Substitutions in a minibinder against an ASCH domain-containing protein

The target is an ASCH domain-containing protein from Salinicola.

Target sequence: MTQEQREMFTSYLTTLSERARSDVSQVAVEHFCDNEADANDCAALINDGIKRATCALMQSYRAEGSPLPTPGALTLVLDWSQAPVCIVRTTGVEVSAFDQVPETFAYLEGEGDRTYKSWREAHVLFFEREAQRLGLRFSNDTSLVMEHFEKVFP

Starting sequence of the 64-residue minibinder: MIYRRKRKNQTEREKILFYLLLQLVLELEEILKNDDVSEEERKIIEKIIDILFDIMDFLSYGDV

The two are predicted to dock like this:
């Protein structure tokens, strides 16, 4: 963590009761998306309460042997320059095939015009790139990890 | 859509250690609010806080 990132995280912690602080055992520190423009847009959307969900390939978790996110997990959201923007807490996790993602999830993810059509077009391109990087094929039946979250700080 | 560093599985002992390190950080930050802290002492305390956060990042991701 940079000093600015640490200061945001510790400021959040001072708003919690002692019991709530005792449940904090990890924090992710990361930006969203794979390029500067989208990362900054995502961070702003999250900060404004518009973006309330995200998704990733299940195979990316399996390839790394990493646990899925769980409710209560904290993420310090960064912009592309690594500046801290806000803190979110995971509220739910679901797994779904890509072509079974509901229209309501596209709205909650909050990107673009928030329509399913726009969401699908962007995510086909994104997941084709990610699947290729992993040596996998991406298709309508590819499993996604869908994560819901809420901004908790500031 | 997200590019994330994946979190590691933590043991119960690692969760407790993370919490204890967090309490140390908060105590040291409270000390830094005291006007009696010299500039030399402030620099030392800030370095200790940096190390504590590096350990906490290692406990979260395993690659500090």
């Amino acid at each position: 963590m940079t000093q600015e990132q640490r200061e945001m995280f510790t400021s959040y912690l001072t708003t919690l009761s002692e019991r709530a602080r005792s449940d904090v055992s990890q924090v992710a520190v990361e930006h969203f998306c794979d390029n500067e423009a989208d990362a900054n847009d995502c961070a702003a959307l999250i900060n404004d309460g518009i973006k309330r969900a995200t998704c990733a390939l299940m195979q990316s978790y399996r390839a790394e042997g990493s646990p899925l996110p769980t409710p209560g997990a904290l993420t310090l959201v960064l912009d592309w320059s690594q500046a801290p923007v806000c803190i979110v807490r995971t509220t739910g996790v679901e797994v779904s095939a890509f072509d079974q993602v509901p229209e309501t999830f596209a709205y909650l993810e909050g990107e673009g015009d928030r329509t399913y059509k726009s969401w699908r077009e962007a995510h086909v391109l994104f997941f084709e790139r990610e699947a290729q990087r992993l040596g996998l094929r991406f298709s309508n039946d590819t499993s996604l990890v869908m994560e819901h979250f809420e901004k908790v700080f500031p | 859509m997200i590019y994330r560093r994946k979190r590691k599985n933590q043991t119960e002992r690692e969760k407790i250690l993370f919490y204890l390190l967090l309490q140390l950080v908060l105590e040291l930050e409270e000390i830094l609010k005291n006007d009696d802290v010299s500039e030399e002492e402030r620099k030392i305390i800030e370095k200790i806080i940096d190390i504590l956060f590096d350990i906490m990042d290692f406990l979260s991701y395993g690659d500090v």

All structures and binding outcomes described here are computational predictions, and none has been checked by experiment.

The first mutant carries M56A and L59P in the binder's second helix, where Met56 has no persistent target contact and Leu59 only grazes target Gln26. The pair is predicted to be neutral, so the starting design remains the parent sequence. Ala56 makes no stable contact either, and Pro59 lightly brushes target Val27, Ala28 and Val29, suggesting that neither position contributes much here.

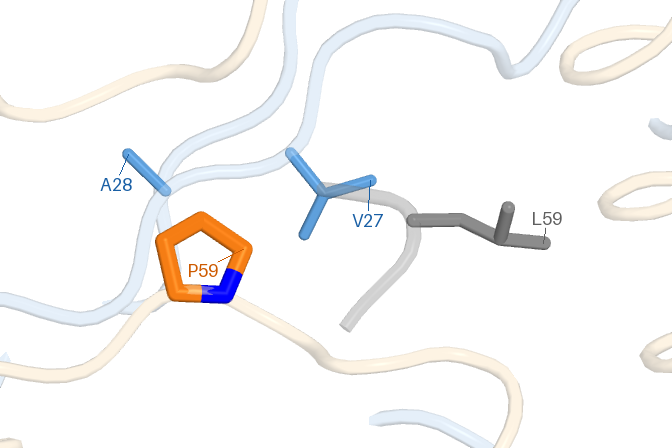
L59P near target Val27 and Ala28 (blue), with the old side chain in gray, the new one in orange and the old binder overlaid on the new pose. In every panel, a dashed line is a polar contact in that particular model; only those that persist from model to model count as bonds in the text.

Y3W and K15L alter binder Tyr3, which lies loosely against target His31, Cys33, Phe126, Glu130 and Arg133, and Lys15, which rests on target Ser25 from the first helix. Predicted affinity falls, and both substitutions are dropped. The complex cannot be modelled reliably, so contacts offer no explanation.

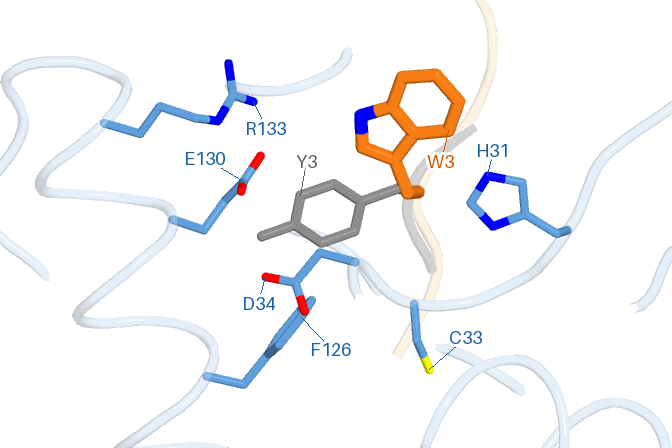
Y3W with target His31, Cys33, Asp34, Phe126, Glu130 and Arg133.

Q10N shortens Gln10, a residue of the binder's N-terminal loop that contacts target Gln26 and hydrogen-bonds to the backbone and side chain of target Ser25. The substitution is predicted to be tolerated but is not adopted. Of those contacts, Asn10 retains only the bond to the Ser25 backbone, which may be enough at this position.

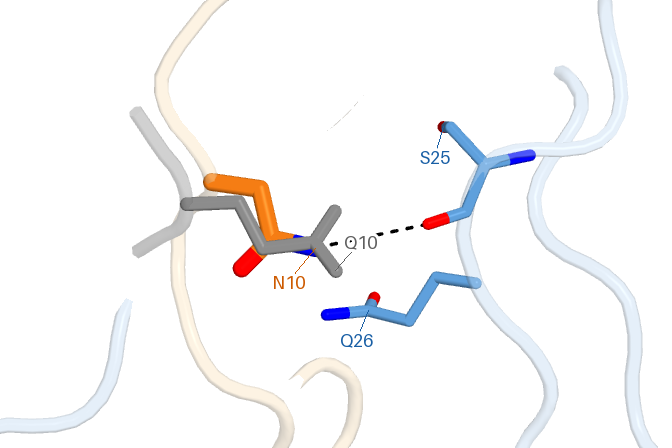
Q10N beside target Ser25 and Gln26.

The next mutant combines M1N, Y3G and R7F in the same loop. Binder Met1 lies against target His123 and Phe126 and bonds through its backbone to Thr54, Glu109 and Glu111, while binder Tyr3 is loosely engaged. Binder Arg7 contacts target Gln26, Ala28 and Ala73 and hydrogen-bonds to Leu74 and Thr75. Predicted affinity is essentially unchanged, and the parent sequence stays. Asn1 still reaches target Thr54, Glu111 and His123, Gly3 skims Phe126, and Phe7 covers Gln26, Val27 and Ala28, where nonpolar contact may offset the lost hydrogen bonds.

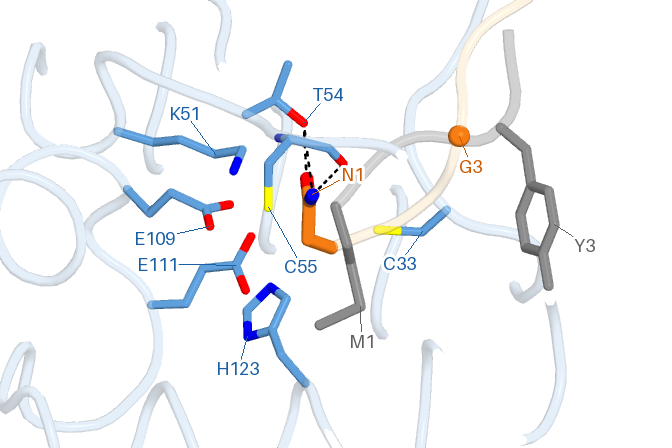
M1N and Y3G among target residues including Cys33, Thr54, Glu109, Glu111 and His123.

L22F and F53Y enlarge a side chain on each binder helix. Leu22 sits against target Phe9 and Leu13, and Phe53 against target Met1, Arg6, Phe9 and Thr10. This mutant is predicted to bind more weakly and is discarded. No dependable bound model emerges, so crowding against the target's N-terminal helix is only a conjecture.

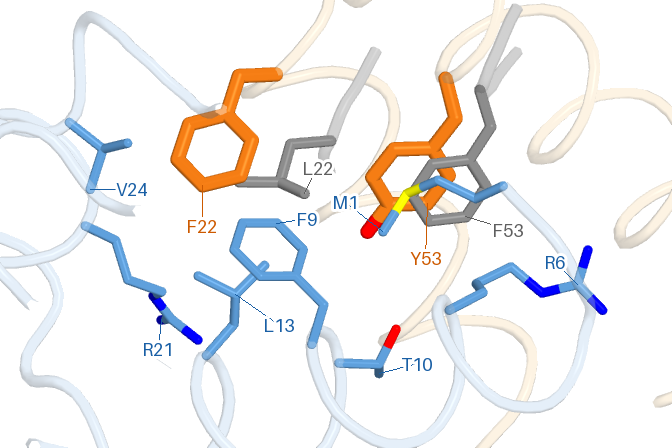
L22F and F53Y with target residues including Met1, Arg6, Phe9, Thr10 and Leu13.

R7L replaces the binder arginine that bonds to target Leu74 and Thr75, and Y19A removes a first-helix ring lying on target Arg21 and Ser22. Together they are expected to enhance affinity, and the mutant becomes the parent sequence. Leu7 stays against target Gln26 and Ala28 without the hydrogen bonds, and Ala19 just reaches target Ser22 and Val24. An aliphatic group appears sufficient at position 7 and the ring dispensable at 19, but the contacts do not explain the gain or show which substitution supplies it.

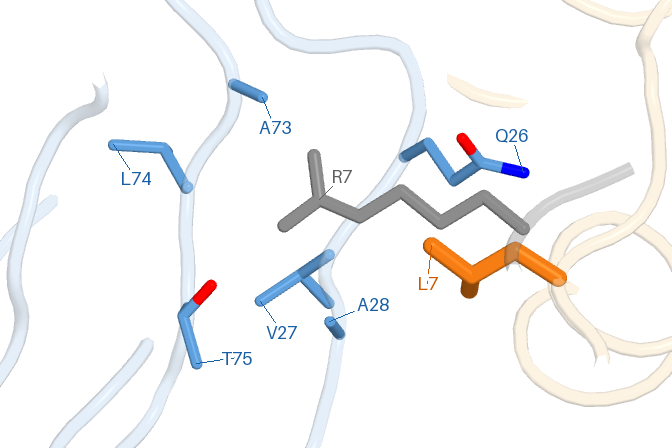
R7L with target Gln26, Val27, Ala28, Ala73, Leu74 and Thr75.

R5H changes a binder loop arginine that now has only glancing contact with target Val29, Glu30 and Ser66. It is predicted to be neutral and is not retained. His5 bonds to target Glu30 through its own backbone, an interaction that probably depends little on the side chain.

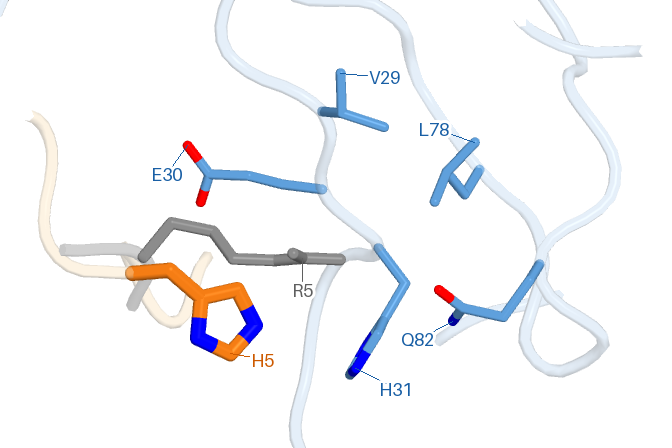
R5H near target Val29, Glu30, His31, Leu78 and Gln82.

R4D, L59M and S60A are introduced together. In the parent sequence, Arg4 leans on target Tyr61, Leu59 grazes target Gln26, and the Ser60 backbone bonds to that same glutamine. The combination is predicted to be severely damaging and is rejected. There is no trustworthy pose to interpret. Charge reversal at position 4 could be unfavorable near target Glu30 and Glu64, but its effect cannot be separated from the others.

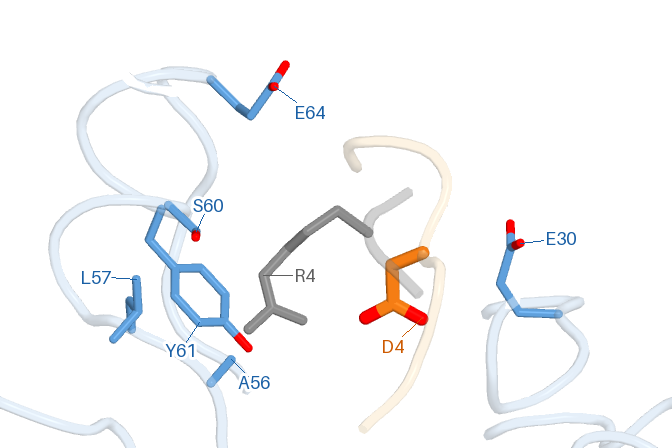
R4D with target residues including Glu30, Tyr61 and Glu64.

Q23E places a negative charge on the binder's first helix, where Gln23 has no lasting target contact. Predicted affinity rises, and the substitution joins the parent sequence. Glu23 forms a salt bridge with target Arg21. Because glutamate and glutamine are similar in size, the charge pairing is the likely cause, apparently outweighing repulsion from nearby target Glu18.

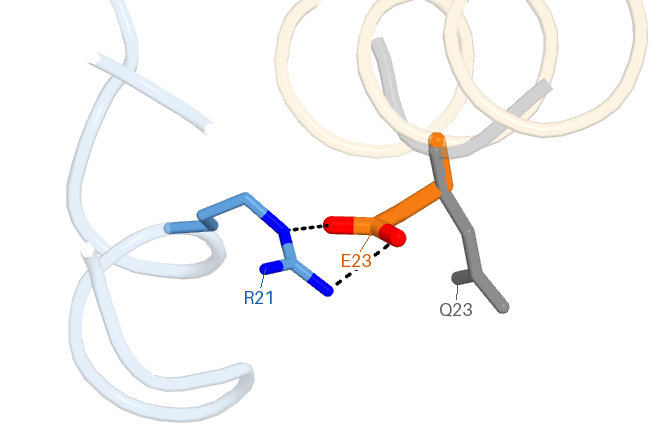
Q23E opposite target Arg21.

F18W enlarges binder Phe18, which lies across the target loop at Val24, Ser25 and Gln26, and S60Q lengthens binder Ser60, which hydrogen-bonds to target Gln26 and Val27. The pair is predicted to be deleterious and is set aside. Trp18 additionally reaches target Phe9 and Val27, while Gln60 keeps only the Val27 bond. Binder Lys8 and Gln10 lose their bonds to target Gln26 and Ser25, respectively, although Gln10 gains one to Gln26. The added bulk may disturb the polar network along this loop.

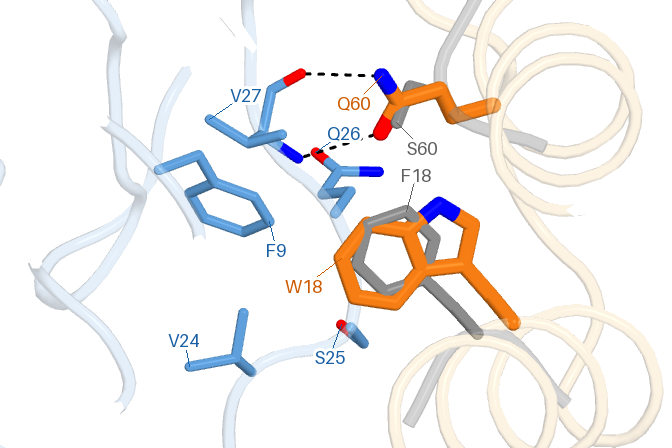
F18W and S60Q around target Phe9 and Val24 to Val27.

Another mutant pairs M1N with F18W. Binder Met1 contacts target His123 and Phe126, with backbone bonds to Glu109 and Glu111, and binder Phe18 covers target Val24 to Gln26. Predicted affinity falls sharply, leaving the parent sequence in place. Asn1 gives up target His123 and Glu109, and Trp18 again extends to target Phe9 and Val27 as binder Leu22 loses Phe9 and Val24. The indole may displace its neighbor, and M1N could add to the cost despite appearing earlier in a neutral combination.

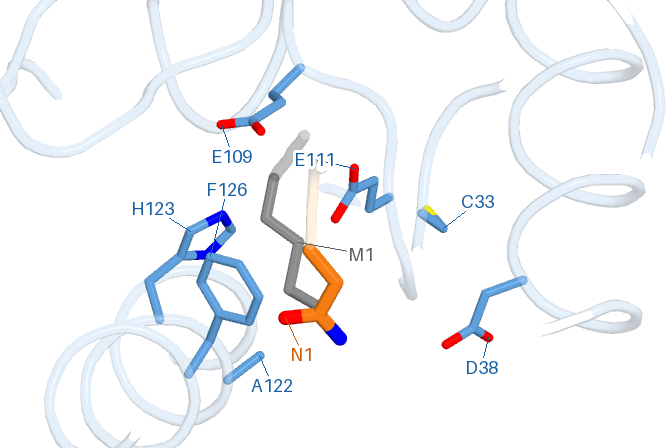
M1N among target residues including Glu109, Glu111, Ala122, His123 and Phe126.

K8R and F53M affect binder Lys8, whose backbone bonds to target Gln26, and binder Phe53, which rests on target Met1 and Arg6. They are expected to reduce affinity greatly and are not kept. Both new residues preserve those contacts. Elsewhere, binder Arg5 and Ser60 lose hydrogen bonds while binder Glu29 gains polar contacts, so the size of the effect is not readily explained. A flexible methionine may be a poor substitute for a flat, rigid ring.

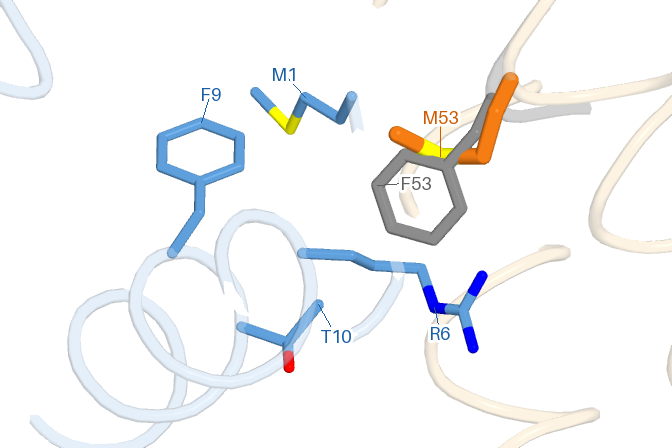
F53M with target Met1, Arg6, Phe9 and Thr10.

F18I and E29T both fall in the binder's first helix, replacing the ring over target Val24 to Gln26 and a glutamate at the edge of target Thr10. The mutant is predicted to bind far more weakly, and the parent sequence is unchanged. Thr29 settles against target Thr10, but Ile18 reaches only Ser25, and binder Gln10 and Ser60 lose bonds to the same target loop. The shorter, branched side chain probably covers this surface inadequately.

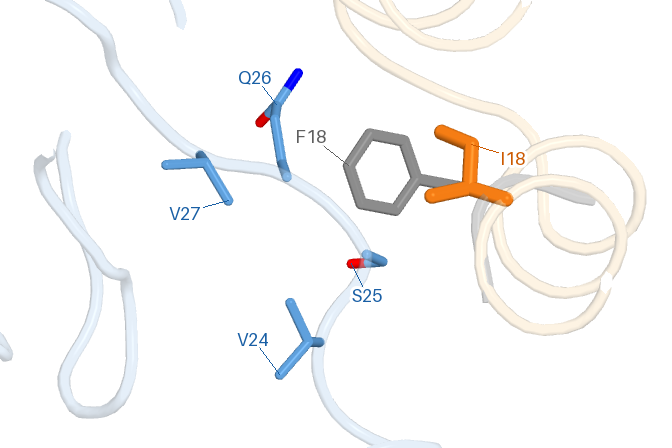
F18I beside target Val24, Ser25, Gln26 and Val27.

K6R, L22A and I44A span the binder's N-terminal loop and both helices. Lys6 touches target Tyr61, Glu64 and Ser66, Leu22 touches target Phe9, Leu13 and Val24, and Ile44 has no regular partner on the target. The set is predicted to be beneficial and is carried forward. Binder Arg6 forms a salt bridge with target Glu64, Ala22 scarcely reaches Leu13, and Ala44 stays unengaged. Binder Phe18 now meets target Phe9, while binder Glu29 and Phe53 engage Thr10. Either the charge pair or repacking around the smaller residue 22 could account for the gain.

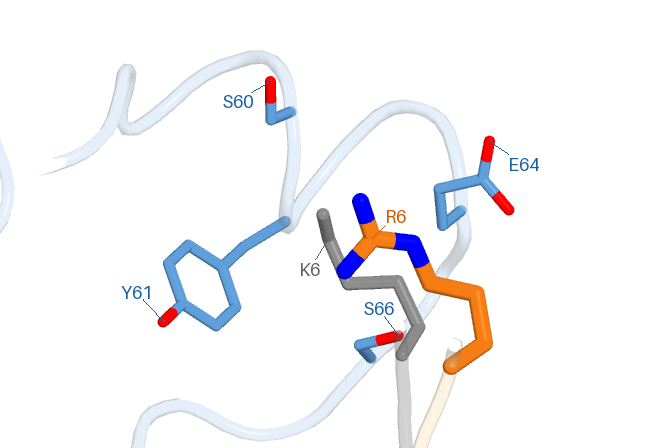
K6R near target Ser60, Tyr61, Glu64 and Ser66.

E23D shortens the binder glutamate that lies along target Arg21 and pairs with its charge, while D57S replaces a second-helix aspartate bonded to the backbone of target Met1. Predicted affinity holds steady, and neither is adopted. Asp23 maintains the salt bridge, whereas Ser57 has no stable contact. Charge seems to matter more than length at position 23, and the Asp57 bond appears expendable.

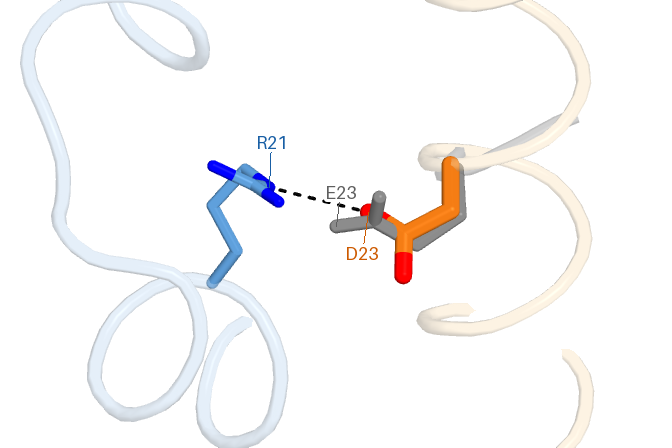
E23D opposite target Arg21.

L26H and D50Y change binder Leu26, nestled among target Thr10, Leu13 and Arg21, and binder Asp50, which forms a salt bridge with target Arg6. The mutant is expected to reduce affinity and is dropped. His26 touches and hydrogen-bonds to target Arg21 but leaves Thr10 and Leu13, and Tyr50 lies on target Arg6 without balancing its charge. Lost nonpolar packing, the lost salt bridge or both may be responsible.

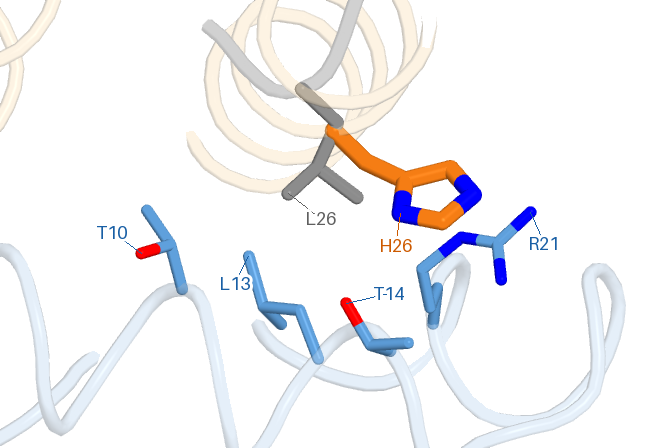
L26H with target Thr10, Leu13, Thr14 and Arg21.

E29L replaces binder Glu29, which now touches and hydrogen-bonds to target Thr10, and N34D alters a residue between the binder helices that has no consistent target contact. The pair is predicted to be advantageous and enters the parent sequence. Leu29 rests on target Thr10 without a hydrogen bond, and Asp34 remains unengaged. Leucine may suit the threonine methyl group while avoiding the cost of partly burying a carboxylate, although an indirect contribution from Asp34 cannot be excluded.

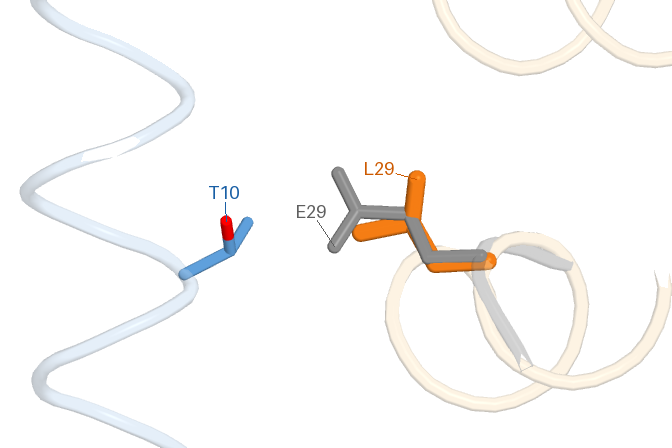
E29L beside target Thr10.

F18W is next made alone, in a parent sequence whose Phe18 contacts target Phe9, Val24, Ser25 and Gln26. It is predicted to be deleterious, and phenylalanine is retained. Trp18 reaches no new partner. Binder Tyr61 loses target Ala28 and takes over from Ser60 in bonding to the target Val27 backbone, suggesting that the larger ring unsettles the end of the second helix.

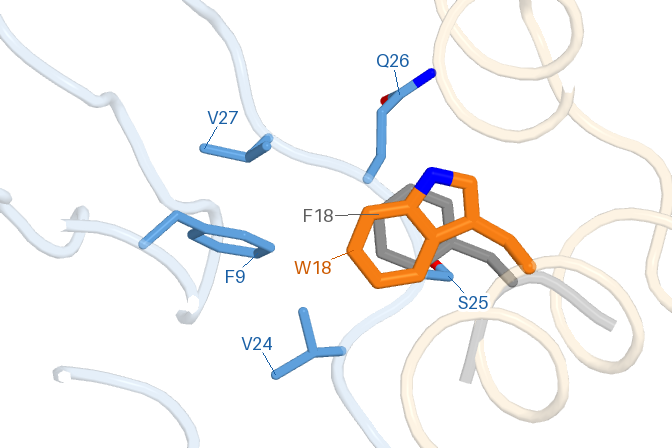
F18W with target Phe9 and Val24 to Val27.

F18W is also combined with L52A, changing the same ring over target Phe9 and Val24 to Gln26 along with a second-helix leucine that lacks a steady target partner. This mutant is predicted to bind more weakly and is not kept. Trp18 has the same partners as phenylalanine, and Ala52 has none. Binder Ala19, Phe53 and Ser60 lose contacts with target Ser22, Thr10 and Val27, respectively, again consistent with an oversized ring.

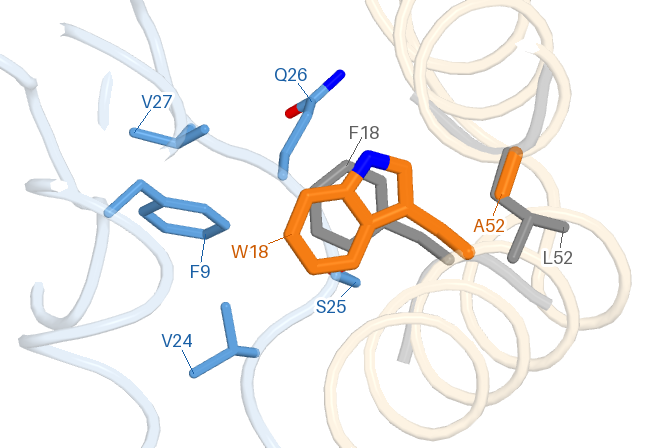
F18W and L52A, shown with target Phe9 and Val24 to Val27.

The best design overall carries K6R, R7L, Y19A, L22A, Q23E, E29L, N34D and I44A. Its interface is modelled with confidence, and it is predicted to bind much more tightly than the starting design.

Final sequence: MIYRRRLKNQTEREKILFALLAELVLELLEILKDDDVSEEERKAIEKIIDILFDIMDFLSYGDV

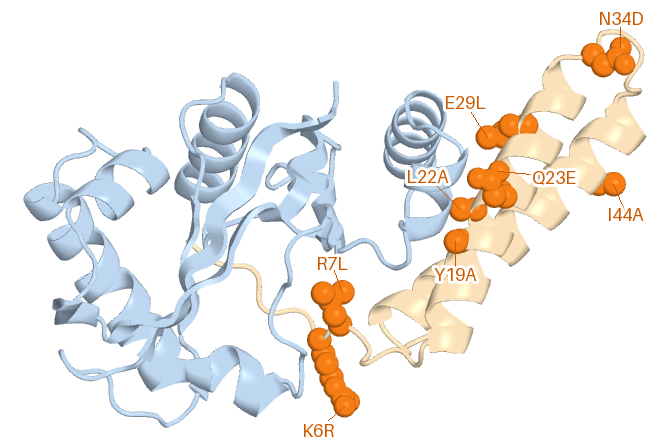
The final complex, with the target in pale blue, the binder in pale orange and side chains that differ from the start as orange spheres.

The predictions favor a binder whose N-terminal loop runs along the target. Binder Met1 and Ile2 supply nonpolar contact around target Phe126, and the Met1 backbone bonds to target Thr54, Glu109 and Glu111. Binder Arg4, Arg5 and Arg6 face the acidic target residues Glu130, Glu30 and Glu64, although these pairings vary between models, and leucine suffices at position 7. Binder Lys8, Gln10, Ser60 and Tyr61 hold the target stretch from Ser25 to Val29 through hydrogen bonds involving backbone atoms.

On the binder helices, the clearest predicted preferences are phenylalanine at position 18, against target Phe9 and Val24 to Gln26, and an acidic residue at 23, opposite target Arg21. Evidence from combined substitutions also favors leucines at 26 and 29 around target Thr10, Asp50 and Phe53 against target Arg6, and small residues at 19 and 22. The predictions argue most directly against tryptophan at 18. Isoleucine at 18, aspartate at 4, histidine at 26, tyrosine at 50, and methionine or tyrosine at 53 also appear best avoided, though each occurs only alongside other substitutions.